The target is protein FAM136A from Nannochloropsis gaditana, possibly a single domain of it: MTDPQARLQAAVTTCMDKLDRAYIRKLSKNAYSCMAACHDHSSYTSQDVQQCVGACSTGLQEINALISNELQYFQNRLQRCQQSCEDEVRDTQAKAGGGKPDPSQQAKLQGIYDKCVGKCVDTHLPLVNAMEAKLAGECKKRL

The starting binder is a nanobody of 113 residues: QVQLQESGGGLVQAGGSLRLSCAASGNILLPFIMGWYRQAPGKEREFVAAITINGITNYADSVKGRFTISRDNAKNTVYLQMNSLKPEDTAVYYCASGGGDYWGQGTQVTVSS

This is the structural model for those sequences.
């Protein structure tokens, strides 16, 4: 039985690696080449070099911010889903009288929780593809 | 439930260094963003640093250049290397998932003059 947490982690990690290999390394290389070229101008003052260097990284900074925002949005959705699973377990325990569960009851509660978390993952796995496509589009705009 | 356990706090003289660790565990969906917050006595918690699963970092202005956040995804562990510590860095440091929805118990950092 595949661990839902591991499946989701693998999907997000793969998404980030695909974006890195296809786009972000190129953006980084271009930014560093641009920064290096800023230092070739014998007529530049120190302030001119600093301003030149700053302009080279704007696109990469924007992409990093977009990635962070998408990851935070995705994490917030998952945390809300997980909290709903915790509530389901709490509600089920309350219906059974609210006492300390014995081992059989504990196994049932764990089963309810695990099934609920599995649904959270199933619901959110397709959204990783949408996140990848959106971020790829944003990267392409800046290449 | 997410369990976050901080370690590495302590007493250090100004100018010194400490390295904080935070291990994430439990039956949870992976925290794609992890970070550190701190709370000094009588003040609200403030953001210190965060790192995404793919290594993107963000720092509070007050710690840029002095603190470095890193993570080991295989261990679900986040580190905060704190250099050039100042007395105003004295606080309880909390490891957090995402925007602070899951928190550890905190570890005390005290920087003496």
């Amino acid at each position: 039985m595949t661990d839902p947490q591991a499946r989701l982690q693998a999907a997000v990690t793969t998404c980030m690696d695909k974006l890195d290999r296809a786009y972000i390394r190129k953006l980084s290389k271009n930014a560093y080449s641009c920064m290096a070229a800023c230092h070739d101008h014998s007529s530049y003052t120190s302030q001119d070099v600093q301003q030149c260097v700053g302009a080279c990284s704007t696109g990469l900074q924007e992409i990093n911010a977009l990635i962070s925002n998408e990851l935070q949005y995705f994490q917030n959705r998952l945390q809300r889903c997980q909290q709903s699973c915790e509530d389901e377990v709490r509600d089920t325990q309350a219906k059974a009288g609210g006492g300390k569960p014995d081992p059989s009851q504990q196994a049932k509660l764990q089963g309810i929780y695990d099934k609920c978390v599995g649904k959270c993952v199933d619901t959110h796995l397709p959204l990783v593809n949408a996140m990848e496509a959106k971020l790829a589009g944003e990267c392409k705009k800046r290449l | 439930q997410v369990q976050l356990q901080e370690s590495g706090g302590g007493l250090v003289q100004a100018g010194g260094s400490l390295r904080l660790s935070c291990a994430a565990s439990g039956n949870i969906l992976l925290p794609f963003i992890m970070g550190w917050y701190r709370q000094a006595p009588g003040k609200e918690r403030e953001f210190v640093a965060a790192i995404t699963i793919n290594g993107i970092t963000n720092y509070a202005d007050s710690v840029k250049g002095r603190f470095t956040i890193s993570r080991d995804n295989a261990k679900n562990t986040v580190y905060l290397q704190m250099n050039s510590l100042k007395p105003e860095d004295t606080a309880v440091y909390y490891c957090a998932s995402g925007g602070g929805d899951y928190w550890g118990q905190g570890t005390q950092v005290t920087v003496s003059s």

The site is almost entirely helical and draws on three stretches of the target: Asp3 to Met16, Asn64 to Val89, and Gln110 to Val121. Nonpolar side chains such as Leu8, Val12, Leu71, Phe74 and Leu78 lie among numerous glutamines. The starting nanobody meets this surface with all three of its binding loops, CDR1, CDR2 and CDR3. Numbering is sequential along each chain and follows no antibody scheme. All structures and outcomes are computed rather than measured, each effect coming from a comparison of predicted interfaces.

## Candidate 1: position 31

With phenylalanine in place of Pro31 in CDR1, predicted affinity rises relative to the starting design. The proline only grazes target Gln75, and the phenylalanine does little more, brushing Gln9 and Gln75. Elsewhere, binder Tyr102 gains a hydrogen bond to target Glu86. The local contacts hardly explain the gain, although removing proline's backbone constraint may let the loop settle better. The mutation is carried forward.

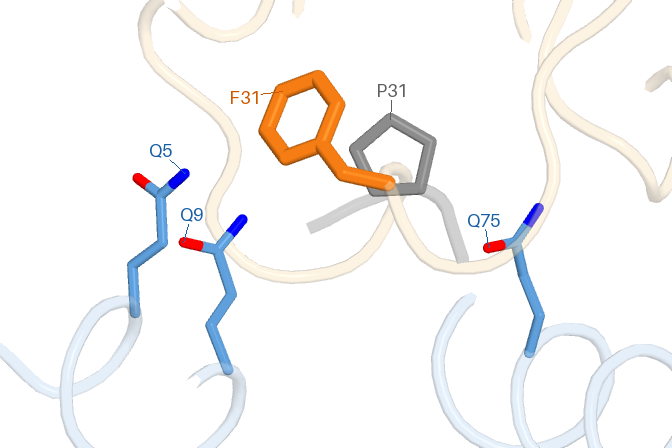
Phenylalanine (new side chain, orange) in place of Pro31 (old side chain, gray), with target Gln5, Gln9 and Gln75 in blue. Only one of the repeated predictions is pictured each time, with dashes for its possible hydrogen bonds; some don't hold up in repeat predictions, and the text doesn't count them.

## Candidate 2: position 52

Given isoleucine in place of Thr52, the binder is predicted to bind far worse than the best design so far. This CDR2 threonine rests against target Ser68 and Leu71. Isoleucine keeps only Leu71, and nearby binder Ile56 loses its contact with target Ile67. A larger, wholly nonpolar side chain seems to fit poorly beside the serine, and threonine is retained.

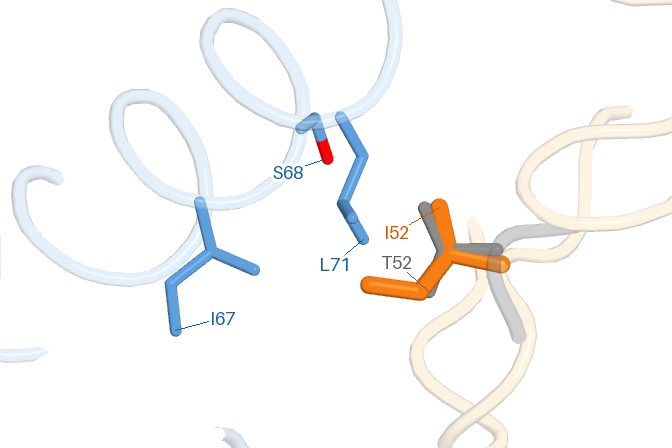
Isoleucine in place of Thr52, with target Ile67, Ser68 and Leu71.

## Candidate 3: positions 28 and 99

The binder bearing histidine in place of Ile28 and lysine in place of Gly99 is predicted to outperform the best design so far. In CDR1, isoleucine's packing against target Gln5 and Val117 gives way to a hydrogen bond from histidine to target Gln82. In CDR3, glycine's glancing contacts give way to a backbone hydrogen bond with target Gln79.

Binder Leu29, Leu30 and Phe31 also gain packing against target Val121, Gln75 and Leu8, respectively, while binder Ser97 loses its hydrogen bond to Gln79. CDR1 appears to sit more snugly, but neither mutation can be credited alone. Both are carried forward.

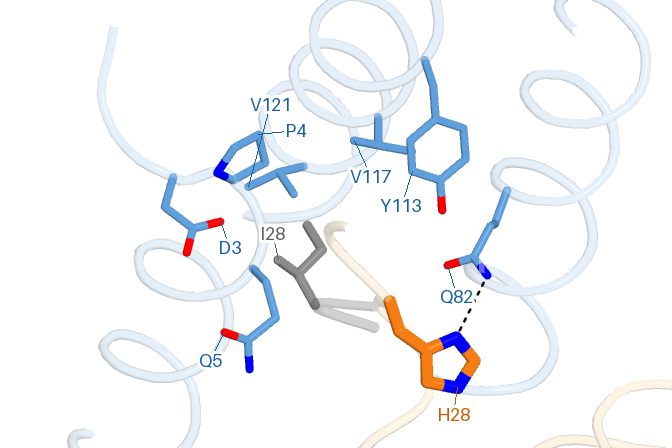
Histidine in place of Ile28, with target residues including Gln5, Gln82 and Val117.

## Candidate 4: position 26

Leucine in place of Gly26 is predicted to preserve the affinity of the best design so far. The CDR1 glycine has no stable contact with the target, and leucine merely skims target Asp3 and Gln5. Binder His28 gains a backbone hydrogen bond to Gln5, while binder Phe32 loses packing against target Leu71 and Gln75. The added side chain probably lies too near the rim to be usefully buried, and glycine stays.

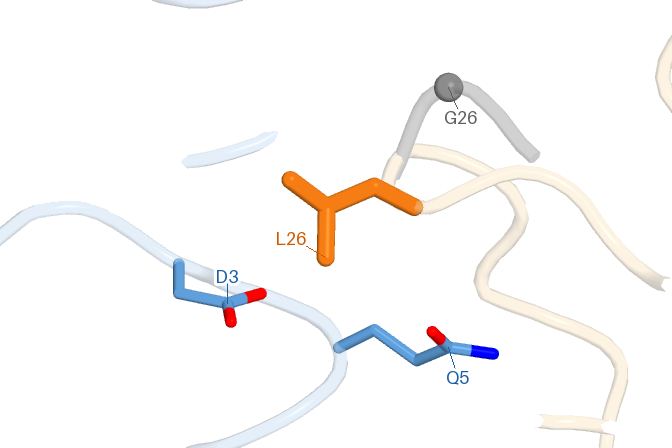
Leucine in place of Gly26 near target Asp3 and Gln5, with the old binder superimposed on the new pose.

## Candidate 5: positions 30 and 32

The variant with lysine in place of Leu30 and proline in place of Phe32 shows a large loss in computed affinity. Leu30 lies against target Gln75, Leu78 and Gln79, whereas lysine offers only a backbone hydrogen bond to Gln75. Phe32 sits among target Leu8, Val12, Leu71, Phe74, Gln75 and Leu78. Proline keeps part of that packing but loses the backbone hydrogen bond to Gln75, consistent with its lack of an amide hydrogen. Either mutation could be responsible, and both are discarded.

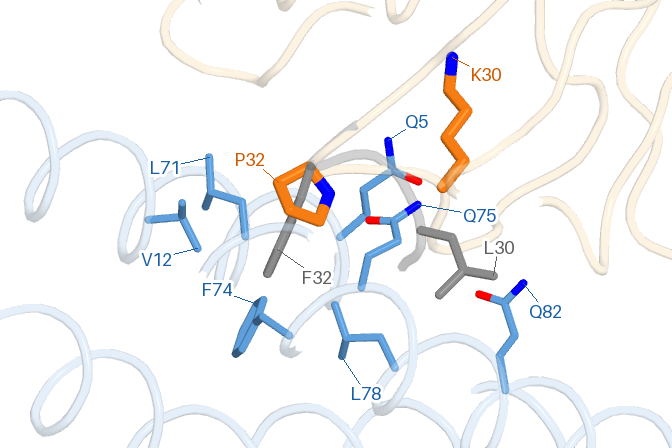
Lysine in place of Leu30 and proline in place of Phe32, with target residues including Leu71, Phe74, Gln75 and Leu78.

## Candidate 6: position 32

With tryptophan in place of Phe32, predicted affinity falls steeply relative to the best design so far. Tryptophan keeps the backbone hydrogen bond to target Gln75 and much of the nonpolar packing, though not that against Leu71 or Gln75. Further along the loop, binder Asn27 loses its hydrogen bond to target Asp114, and binder Leu29 leaves target Val117. The larger ring may be too bulky for this patch, displacing its neighbours. It is not adopted.

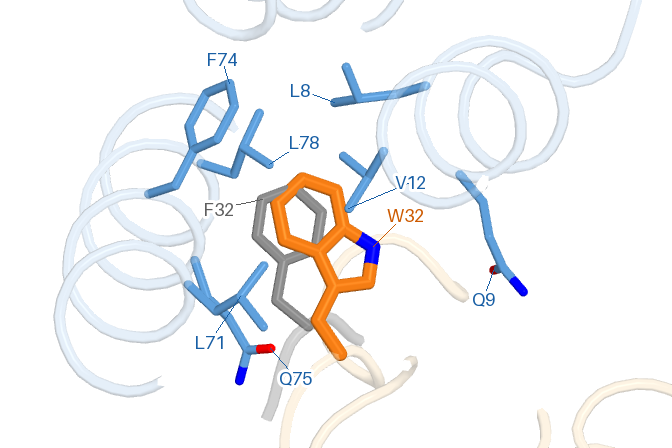
Tryptophan in place of Phe32, with target residues including Leu8, Val12, Phe74 and Leu78.

## Candidate 7: position 29

If the binder is given phenylalanine in place of Leu29, it is predicted to bind worse than the best design so far. Leucine contacts target Gln5, Leu8, Val117 and Val121, and its backbone hydrogen-bonds to Gln82. Phenylalanine reaches further, to target Leu78 and Cys120, but forfeits that bond, and binder Phe31 loses contact with target Leu8 and Gln9. The ring seems to win its packing at the expense of the loop's placement, so leucine remains.

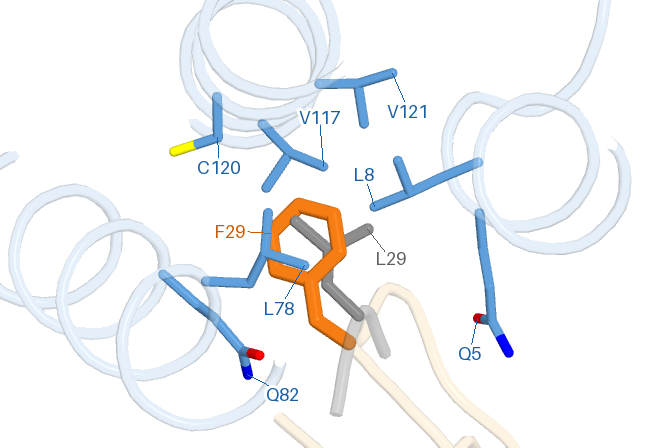
Phenylalanine in place of Leu29, with target residues including Leu8, Gln82, Cys120 and Val121.

## Candidate 8: position 99

The binder bearing valine in place of Lys99 is predicted to perform like the best design so far. Both residues make the same backbone hydrogen bond to target Gln79, which suggests that lysine's charge and length contribute little here. With no improvement, lysine is kept.

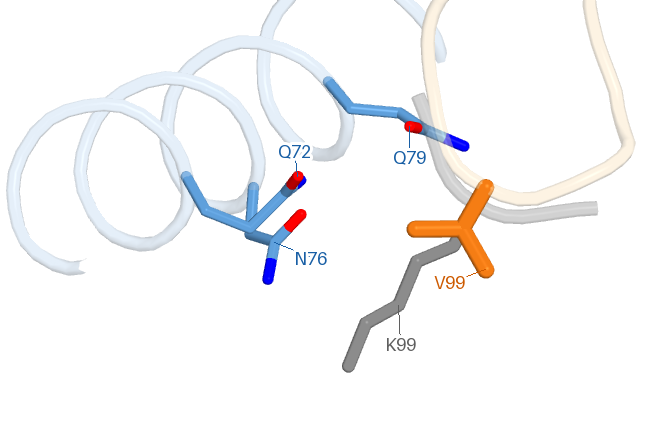
Valine in place of Lys99, with target Gln72, Asn76 and Gln79.

## Candidate 9: positions 29 and 102

Phenylalanine in place of both Leu29 and Tyr102 is predicted to reduce affinity greatly. Position 29 again loses its backbone hydrogen bond to target Gln82. In CDR3, tyrosine leans on target Gln79 and Glu86 and hydrogen-bonds to the latter, whereas phenylalanine, lacking the hydroxyl, keeps only Gln79. The loss exceeds that from the position 29 mutation alone, suggesting that the hydroxyl matters, at least in this combination. Neither mutation is kept.

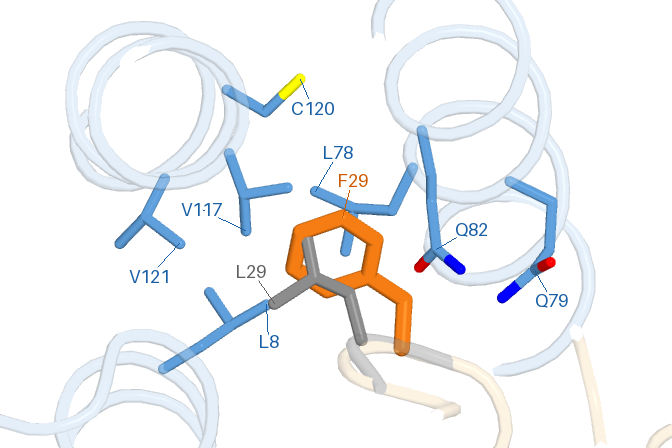
Phenylalanine in place of Leu29, with target residues including Leu8, Leu78, Gln82 and Val121.

## Candidate 10: position 29

The variant with tyrosine in place of Leu29 shows a loss in modelled affinity. Tyrosine packs only against target Gln82, giving up both the backbone hydrogen bond to it and leucine's nonpolar contacts with target Leu8, Val117 and Val121. As with phenylalanine, an aromatic ring appears to suit this space less well than leucine, which is retained.

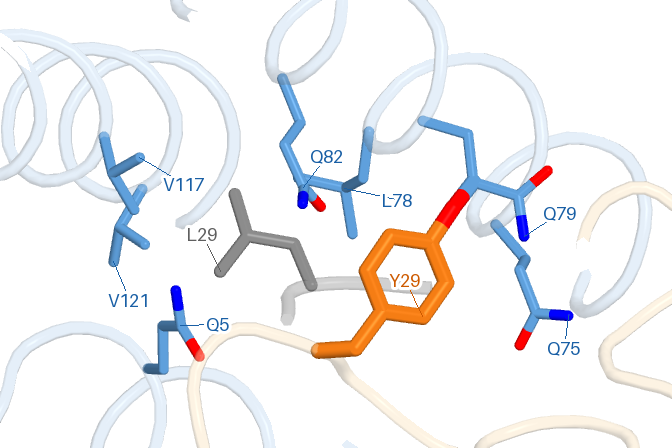
Tyrosine in place of Leu29, with target residues including Gln82, Val117 and Val121.

## Candidate 11: position 26

With valine in place of Gly26, predicted affinity stays level with the best design so far. Unlike glycine, valine packs against target Asp3, and binder Leu29 picks up target Pro4. However, binder Gln1 leaves target Tyr113, and binder Phe32 again loses packing against target Leu71 and Gln75. Gains and losses plausibly cancel, and the mutation is set aside.

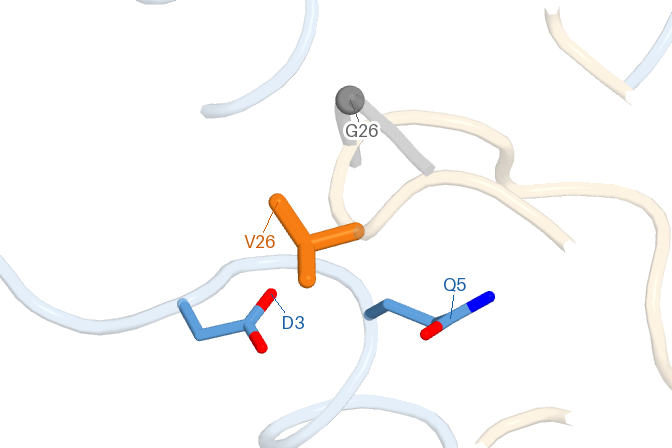
Valine in place of Gly26 near target Asp3 and Gln5, with the old binder superimposed on the new pose.

## Candidate 12: positions 29 and 33

Given methionine in place of Leu29 and proline in place of Ile33, the binder is expected to bind far worse. The variant cannot be placed reliably on the target, so its contacts are unknown. In the best design so far, Leu29 holds the patch around target Val117, while Ile33 packs against target Leu71 and Gln72 and hydrogen-bonds through its backbone to Gln75. Proline could disrupt that backbone arrangement, but its effect cannot be separated from methionine's. Both are dropped.

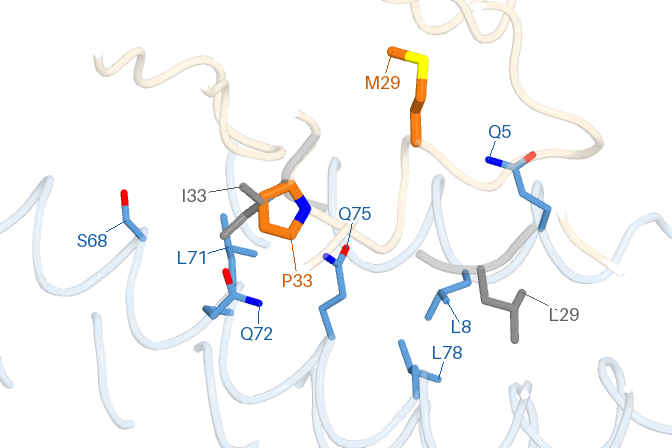
Methionine in place of Leu29 and proline in place of Ile33, superimposed on the earlier design's pose, with target residues including Leu8, Leu71 and Gln75.

## Candidate 13: positions 26 and 27

The binder bearing arginine in place of Gly26 and glutamine in place of Asn27 is expected to perform like the best design so far. Asn27 makes hydrogen bonds with target Gln5, Tyr113 and Asp114. Glutamine makes only faint contacts, and arginine just brushes target Asp3 and Gln5. New backbone hydrogen bonds from binder Ser25 and His28 to target Gln5 may compensate, so the asparagine's network seems replaceable in this setting. Neither mutation is carried forward.

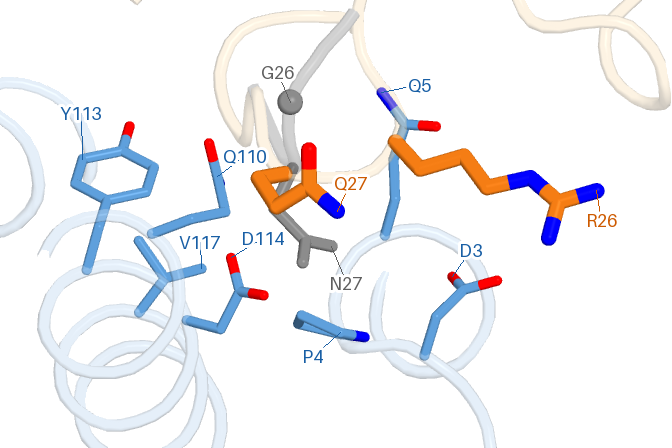
Arginine in place of Gly26 and glutamine in place of Asn27, with target residues including Asp3, Gln5, Tyr113 and Asp114.

## Candidate 14: position 53

Serine in place of Ile53 is predicted to reduce affinity compared with the best design so far. This CDR2 isoleucine bridges target Val12, Thr13 and Leu71, whereas serine scarcely reaches Val12 and Leu71. A small polar side chain probably leaves this largely nonpolar surface poorly covered, and isoleucine stays.

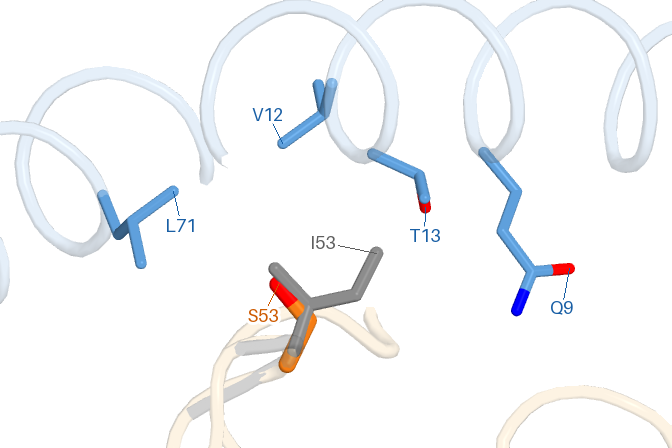
Serine in place of Ile53, with target Gln9, Val12, Thr13 and Leu71.

## Candidate 15: positions 29 and 32

The variant with methionine in place of Leu29 and arginine in place of Phe32 shows a large loss in computed affinity. No dependable model of the complex emerges, so contacts cannot explain the result. Both original residues occupy nonpolar patches, and burying arginine's charge near target Val12 and Phe74 would plausibly be costly. Yet Met29 is common to both candidates that could not be placed, and it may contribute. Both mutations are rejected.

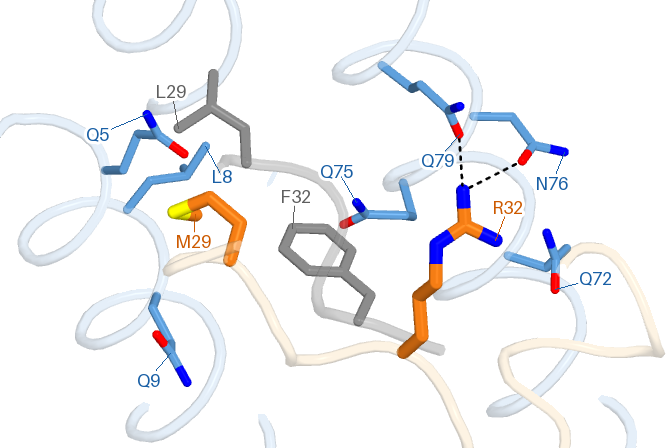
Methionine in place of Leu29 and arginine in place of Phe32, with target residues including Leu8, Gln9 and Gln75.

## Candidate 16: position 32

With leucine in place of Phe32, predicted affinity rises relative to the best design so far. Leucine keeps the packing against target Val12, Phe74 and Gln75 and the backbone hydrogen bond to Gln75, while giving up Leu8, Leu71 and Leu78. These reduced contacts do not themselves explain the gain. Taken with the tryptophan result, it suggests that a compact nonpolar side chain fits with less strain. The mutation is kept.

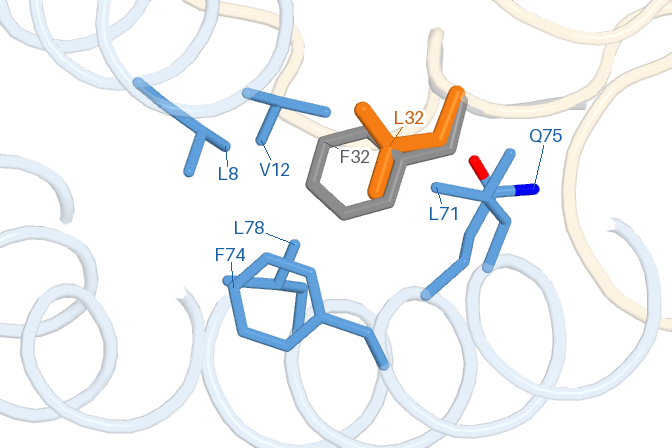
Leucine in place of Phe32, with target Leu8, Val12, Leu71, Phe74, Gln75 and Leu78.

## The resulting design

The best design overall is candidate 16: QVQLQESGGGLVQAGGSLRLSCAASGNHLLFLIMGWYRQAPGKEREFVAAITINGITNYADSVKGRFTISRDNAKNTVYLQMNSLKPEDTAVYYCASGKGDYWGQGTQVTVSS

It differs from the start by His28, Phe31, Leu32 and Lys99. It is predicted to bind far better than the starting nanobody, and its interface is modelled with confidence.

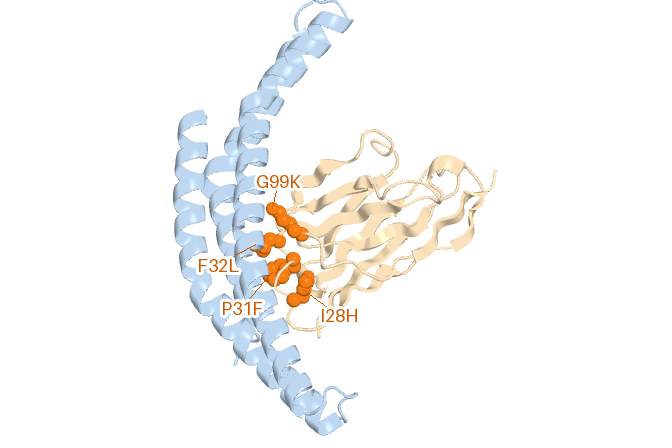
The whole final complex, with the target in pale blue, the binder in pale orange and the side chains that differ from the start as orange spheres.

The predictions favor a binder whose CDR1 combines nonpolar packing with backbone hydrogen bonds to the target's glutamines. Binder residues 31 to 33 bond in this way to target Gln75, while His28 and the backbone of Leu29 engage target Gln82. The preferred side chains are leucine at 29 and 32 and phenylalanine over proline at 31. Binder Leu30 and Ile33 add packing, although neither is tested alone.

In the binder's other loops, the predictions favor a small polar threonine at 52, a nonpolar isoleucine at 53 and probably a tyrosine at 102, whose hydroxyl can reach target Glu86. Position 26 tolerates varied side chains, and position 99 accepts lysine or valine. The choices to avoid are aromatic rings at 29, tryptophan at 32, isoleucine at 52 and serine at 53. Proline at 32 or 33, positive charge at 30 or 32, and methionine at 29 also warrant caution, though the evidence against them comes only from paired mutations.